# Shaping a minibinder against a haloacid dehalogenase

The starting design is a 66-residue minibinder that lays two helices across a haloacid dehalogenase from Ferroplasmaceae.

Target sequence: MKKLLLFDVDGTLMEESPTHTESFNYACRKVYGVETDIYSFPRHGMTDTGILYGLLERAGLDDAKISVHINDALKIMLEYVKNNIKPEDYKLLNGVNTALKEFYDLGYTLGLLTGNIQGVAELRAEKAGISKYFSTGGYGSDSMIRSELVLYALKRLGIKIDLMNVYLIGDTPLDIKAARDAGARAIAVATGIYKIDELKNADLSLNSLEEKNKIIEFLKNQ

Starting design: MTKRERKLFDAKFYLKYAQRNFKLVKMIYREQAAEYSPEELGSLERMRVSLAKEIVELREEIRELE

On binder helix 1, F13 and Y17 cover a largely nonpolar patch around the target's M46, while R20 forms salt bridges with the target's E57 and D63. Helix 2 runs past the target's L151, and its S50 hydrogen-bonds to the target's K177 and D181.

All structures and binding changes here are computed predictions, not measurements. Each mutant is made from the best design so far and compared with it, and its changes carry forward only where stated.

## The methionine patch and the polar side of helix 2

The binder's Y17 rests on the target's M46, G50 and M144 and hydrogen-bonds to the M144 backbone. How does Y17H affect binding?

Result: Unfavourably; predicted binding suffers. The mutant cannot be placed reliably, so its contacts are unknown. The shorter histidine may miss the backbone hydrogen bond, with nothing in this design to compensate.

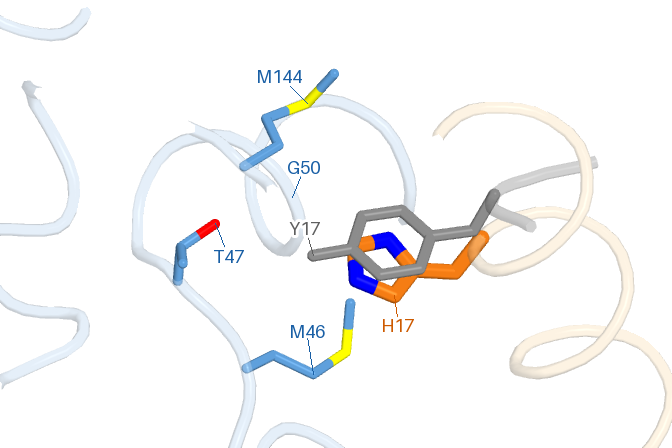
Y17H near the target's M46, T47, G50 and M144, with the old side chain gray, the new one orange and target residues blue. Here and below, any dashes link polar atoms that lie close in one sampled model; the text follows the consensus of the predictions, so the two can differ.

The binder's E54, on helix 2, only grazes the target's K177. Can E54K out-bind the best design so far?

Result: No, it is predicted to fall far short. No dependable binding position emerges. Reversing the charge puts one lysine near another, so repulsion is a likely cause.

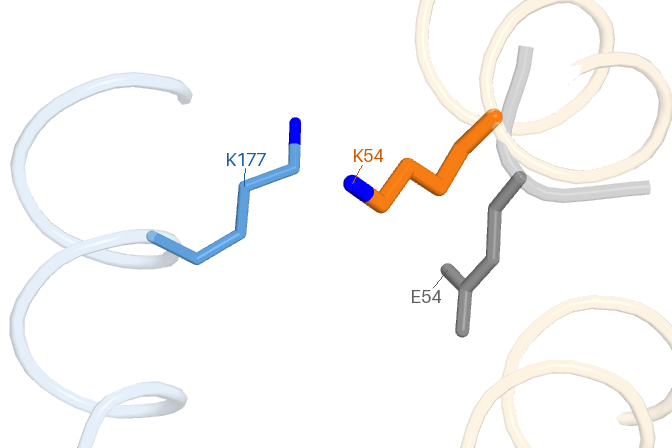
E54K beside the target's K177.

The binder's N21, on helix 1, lies against the target's I145. Does N21D raise binding?

Result: It doesn't; it lowers predicted binding, and the mutant's placement is uncertain. Aspartate is about the size of asparagine, which suggests that the cost comes from holding a charge against a nonpolar side chain.

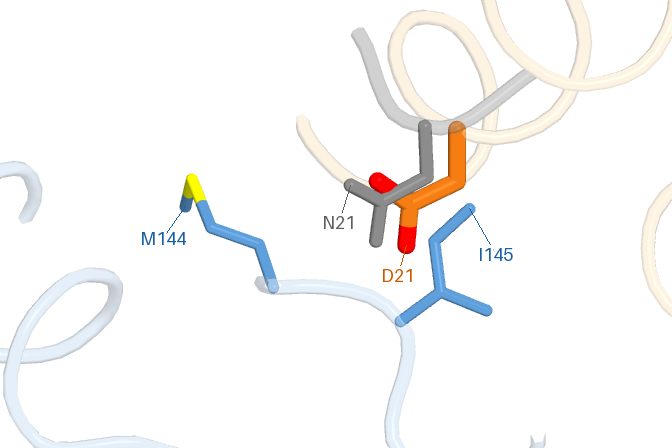
N21D beside the target's M144 and I145.

On binder helix 2, E40 touches the target's L151, while R46 lies along the target's D181 and hydrogen-bonds to the backbone of its A182. What is the effect of E40V+R46E?

Result: Very unfavourable; modelled binding suffers badly, with no clear docking arrangement. A glutamate beside the target's acidic D181 could be repelled, but the two changes cannot be judged separately.

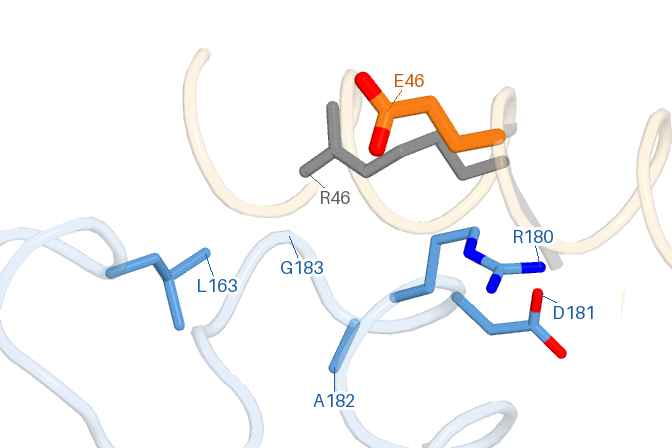
R46E with the target's L163, R180, D181, A182 and G183.

The binder's Y17 spans the target's M46, G50 and M144, whereas the binder's E57 makes no lasting contact. Can Y17D+E57D bind better than the best design so far?

Result: No, it falls short in the prediction, and its contacts are unresolved. Trading an aromatic ring for a small acid beside methionines is the likelier cause, though aspartate at 57 could also weaken the helix.

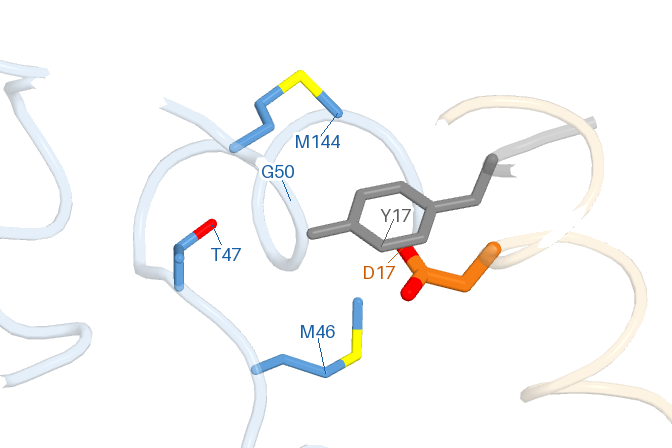
Y17D with the target's M46, T47, G50 and M144.

## Around the target's I145, K177 and D181

The binder's L51, on helix 2, has no consistent contact with the target. Does L51F raise binding?

Result: It does, in the model. F51 settles against the target's I145, probably because the larger ring spans a gap that leucine leaves open. L51F is carried forward into the best design so far.

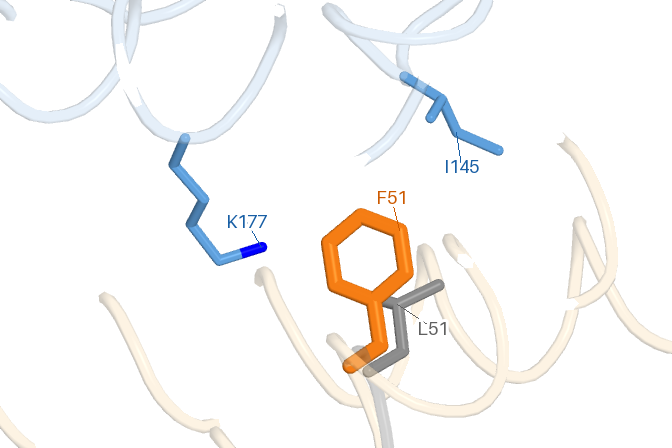
L51F near the target's I145 and K177.

The binder's Y17 touches the target's M46 and M144, with a hydrogen bond to the latter's backbone, and F51 meets the target's I145. What does Y17N+F51L do to binding?

Result: The effect is unfavourable; computed binding suffers. N17 only brushes the target's M46, L51 loses hold of I145, and the binder's D10 leaves the target's P42. Undoing L51F presumably explains some of the loss, and the smaller residue at 17 may add to it.

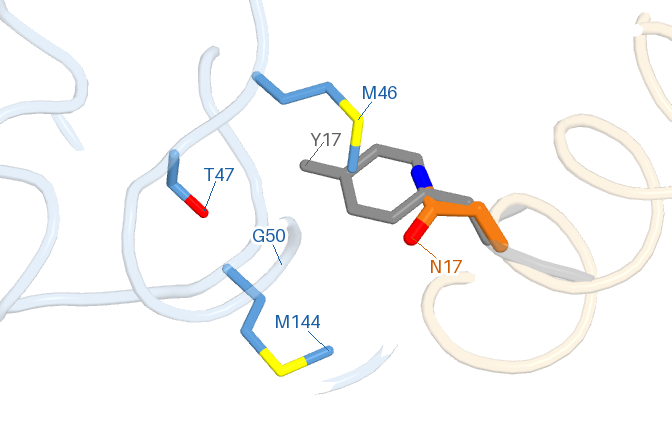
Y17N with the target's M46, T47, G50 and M144.

The binder's Y14 lightly touches the target's P42 and M46, and E54 now forms a salt bridge with the target's K177. Can Y14V+E54F out-bind the best design so far?

Result: No, it is predicted to fall well short, and no trustworthy complex emerges. Losing the acid near K177 would fit the E54K outcome, although valine, a poor helix former, may contribute.

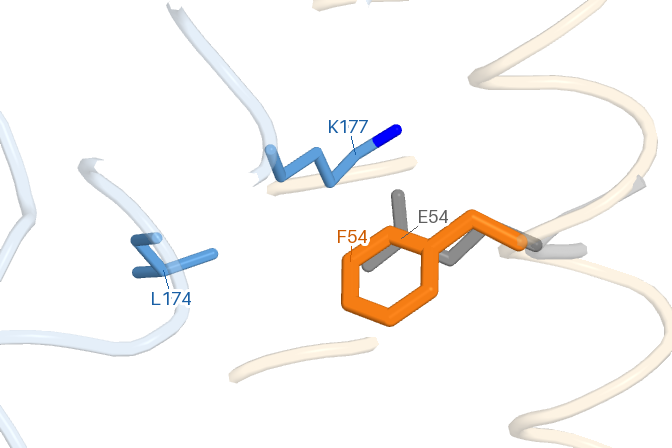
E54F near the target's L174 and K177.

The binder's Y17 covers the target's M46 and M144. Its R46 now lies against the target's D181 and G183, hydrogen-bonding to the D181 backbone. Does Y17I+R46M raise binding?

Result: It doesn't; predicted binding drops. I17 merely grazes the target's M46, and the binder's new methionine keeps only G183. The binder's D10 gains a salt bridge with the target's R58, and its L44 replaces S43 against the target's L151. These gains apparently fail to offset the lost packing and backbone hydrogen bonds.

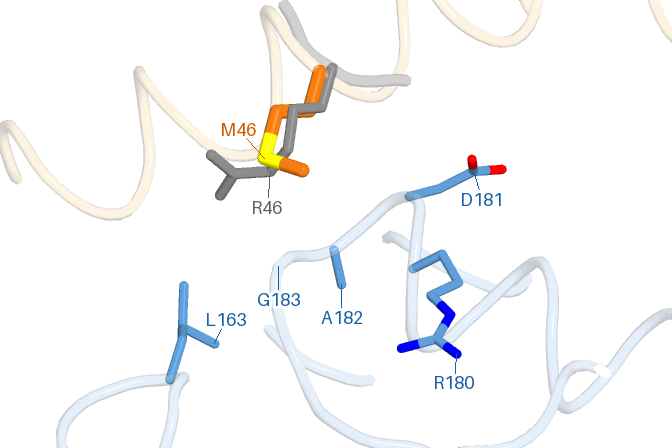
R46M with the target's L163, R180, D181, A182 and G183.

The binder's N21 touches the target's I145, and S50 hydrogen-bonds to the target's K177 and D181. How does N21L+S50I affect binding?

Result: Very unfavourably; expected binding suffers sharply, and the mutant has no reliable placement. Isoleucine adds bulk and cannot make serine's hydrogen bonds, a plausible cause, though N21L may share the blame.

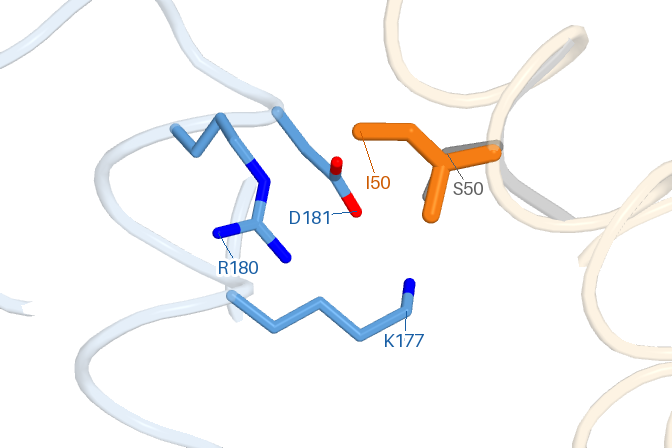
S50I, laid onto the earlier design's pose, with the target's K177, R180 and D181.

The small hydroxyl of the binder's S50 links the target's K177 and D181. Can S50H alone out-bind the best design so far?

Result: No, it falls far short in the model, leaving its contacts undetermined. Histidine can form hydrogen bonds, so polarity alone seems insufficient. The site probably has room only for a small side chain.

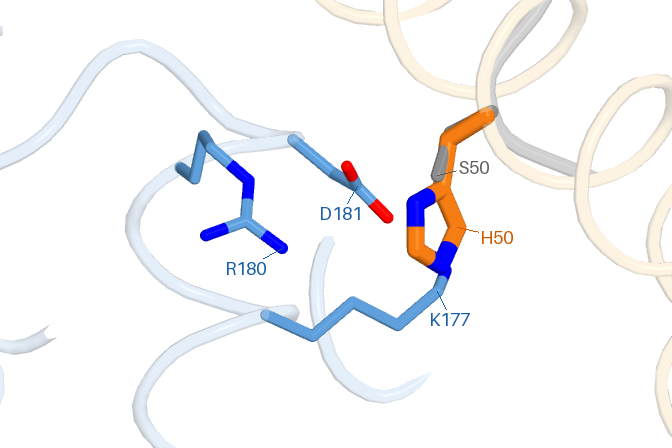
S50H, laid onto the earlier design's pose, with the target's K177, R180 and D181.

## The face of helix 1 and its neighbours on helix 2

The binder's F13 nestles among the target's F41, P42, M46 and G54. Does F13L raise binding?

Result: It doesn't; it lowers computed binding. L13 keeps F41 and P42 but loses M46 and G54, suggesting that leucine is too small to cover this patch.

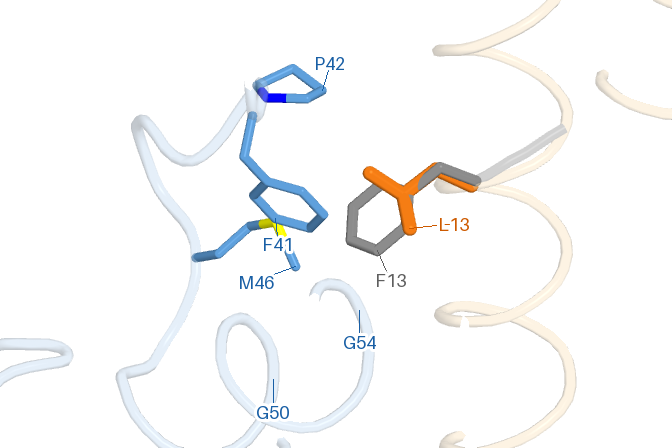
F13L with the target's F41, P42, M46, G50 and G54.

The binder's R20 lies along the target's Y53 and M144 and pairs with its acidic E57 and D63. What is the effect of R20W?

Result: Unfavourable; predicted binding suffers. W20 keeps the packing but cannot form the salt bridges, so the positive charge appears to matter. Elsewhere, the binder's D10 loses the target's P42, and E39 loses its salt bridge to the target's K160.

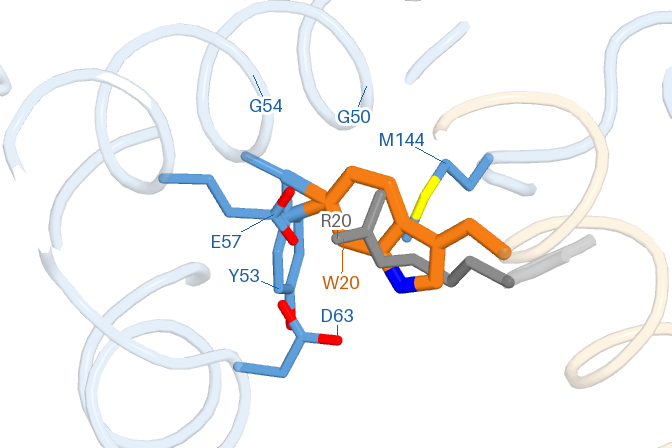
R20W with the target's Y53, E57, D63 and M144.

The ring of the binder's F13 contacts the target's F41, P42, M46 and G54. Can F13W out-bind the best design so far?

Result: No, the prediction is roughly a tie, and F13 stays. W13 keeps F41 and G54 but exchanges P42 and M46 for the target's E57 and R58. The gains and losses seem to cancel.

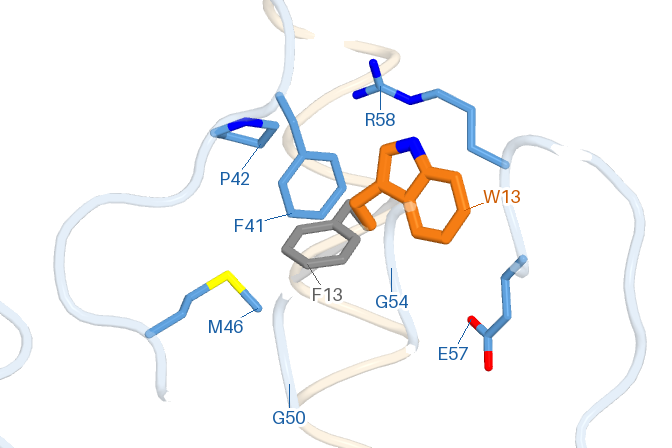
F13W with the target's F41, P42, M46, G54, E57 and R58.

The binder's Y17 rests on the target's M46 and M144 and bonds to the M144 backbone, while E40 touches the target's L151. Does Y17H+E40Q raise binding?

Result: It does, as modelled, and both changes are carried forward. H17 retains only M46, Q40 stays on L151, and the binder's Y36 joins it there. The binder's D10 and E39 lose their respective contacts with the target's P42 and K160.

A neutral glutamine may suit the nonpolar L151 better than a charged glutamate. Y17H alone fares worse in the starting design, which points toward E40Q, but F51 is now present too, so neither change can take sole credit.

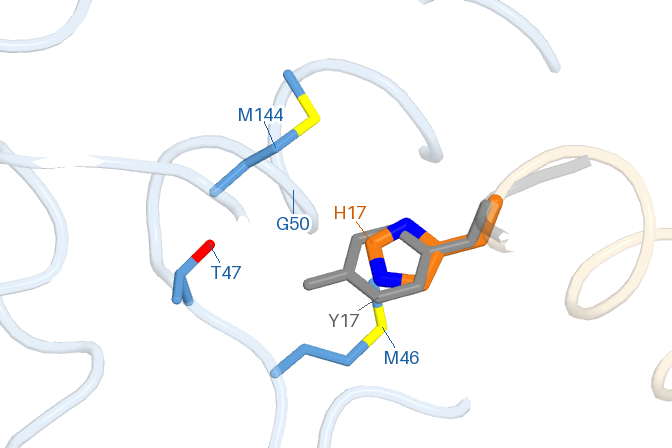
Y17H with the target's M46, T47, G50 and M144.

## The target's loops at I145 and P42

The binder's V25 skims the target's I145, while F51 sits against it. How does V25Q+F51D affect binding?

Result: Very unfavourably; predicted binding suffers heavily, with no convincing bound arrangement. Both changes put polar groups by I145. Replacing the ring with a charge is probably the more costly, though this pair does not isolate it.

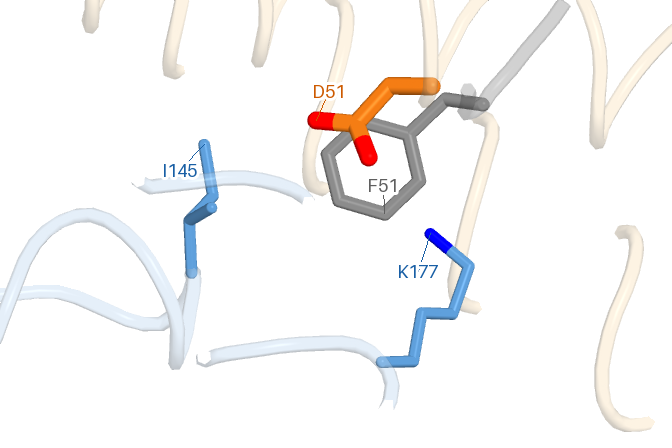
F51D near the target's I145 and K177.

The binder's Y14 now makes only glancing contact with the target's P42. Can Y14L out-bind the best design so far?

Result: No, computed binding is about level, and Y14 stays. L14 makes no persistent contact, suggesting that this position contributes little here.

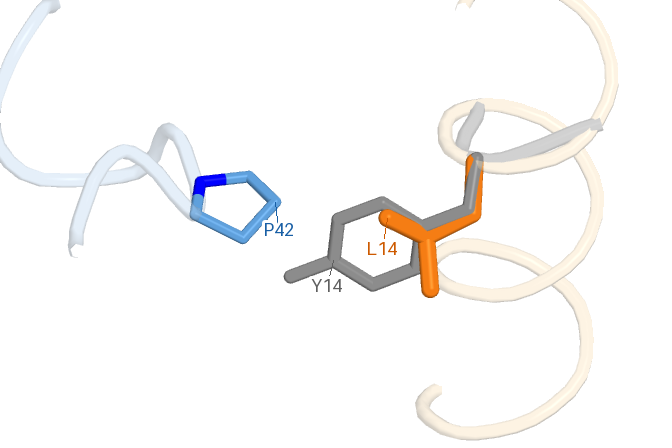
Y14L near the target's P42.

The binder's N21 still lies against the target's I145. Does N21S raise binding?

Result: It does, by a large predicted margin, and the change is kept. S21 still touches I145, the binder's D10 regains the target's P42, and R20 adds packing against the target's D63. A smaller, neutral residue may let helix 1 seat more closely, but the contacts alone do not explain so large a gain.

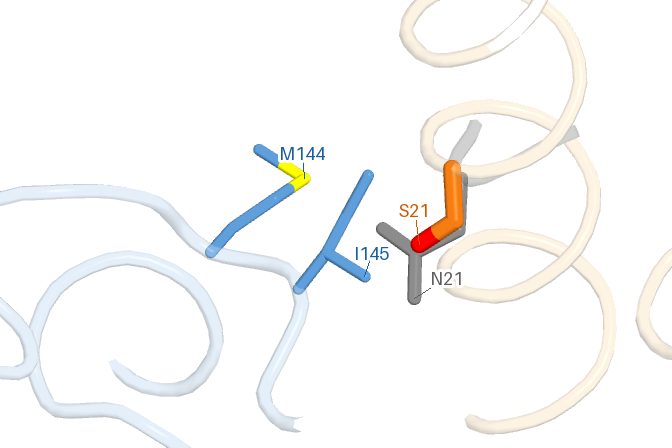
N21S beside the target's M144 and I145.

## The whole interface

The best design overall carries Y17H+N21S+E40Q+L51F. It is predicted to bind far better than the starting design, and its interface is modelled with confidence.

Final design: MTKRERKLFDAKFYLKHAQRSFKLVKMIYREQAAEYSPEQLGSLERMRVSFAKEIVELREEIRELE

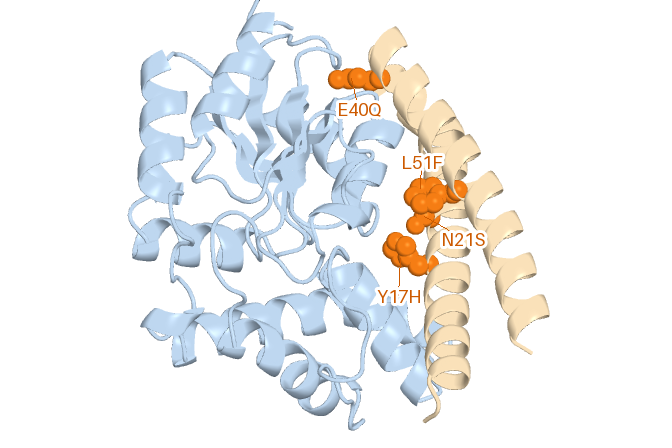
The final complex, with the target pale blue, the binder pale orange and side chains that differ from the start as orange spheres.

What does this target want from a binder?

On helix 1, the predictions favour an aromatic ring at 13 for the patch around the target's F41, arginine at 20 for its E57 and D63, and a small, neutral serine at 21 beside its I145. Position 17 keeps a ring against the target's methionines, although histidine comes out ahead only alongside Q40 and F51. Position 14 tolerates leucine.

On helix 2, they favour serine at 50 for the target's K177 and D181, phenylalanine at 51 for its I145, and glutamate at 54 for its K177. The binder's Q40 lies on the target's L151 and its R46 beside the target's D181, though both positions are varied only in paired changes. The binder's E39, S43 and M47 also line the interface but are untested.

The predictions argue against acids facing the target's I145, a positive charge facing its K177, bulk at binder position 50, and giving up the ring at 13 or the charge at 20.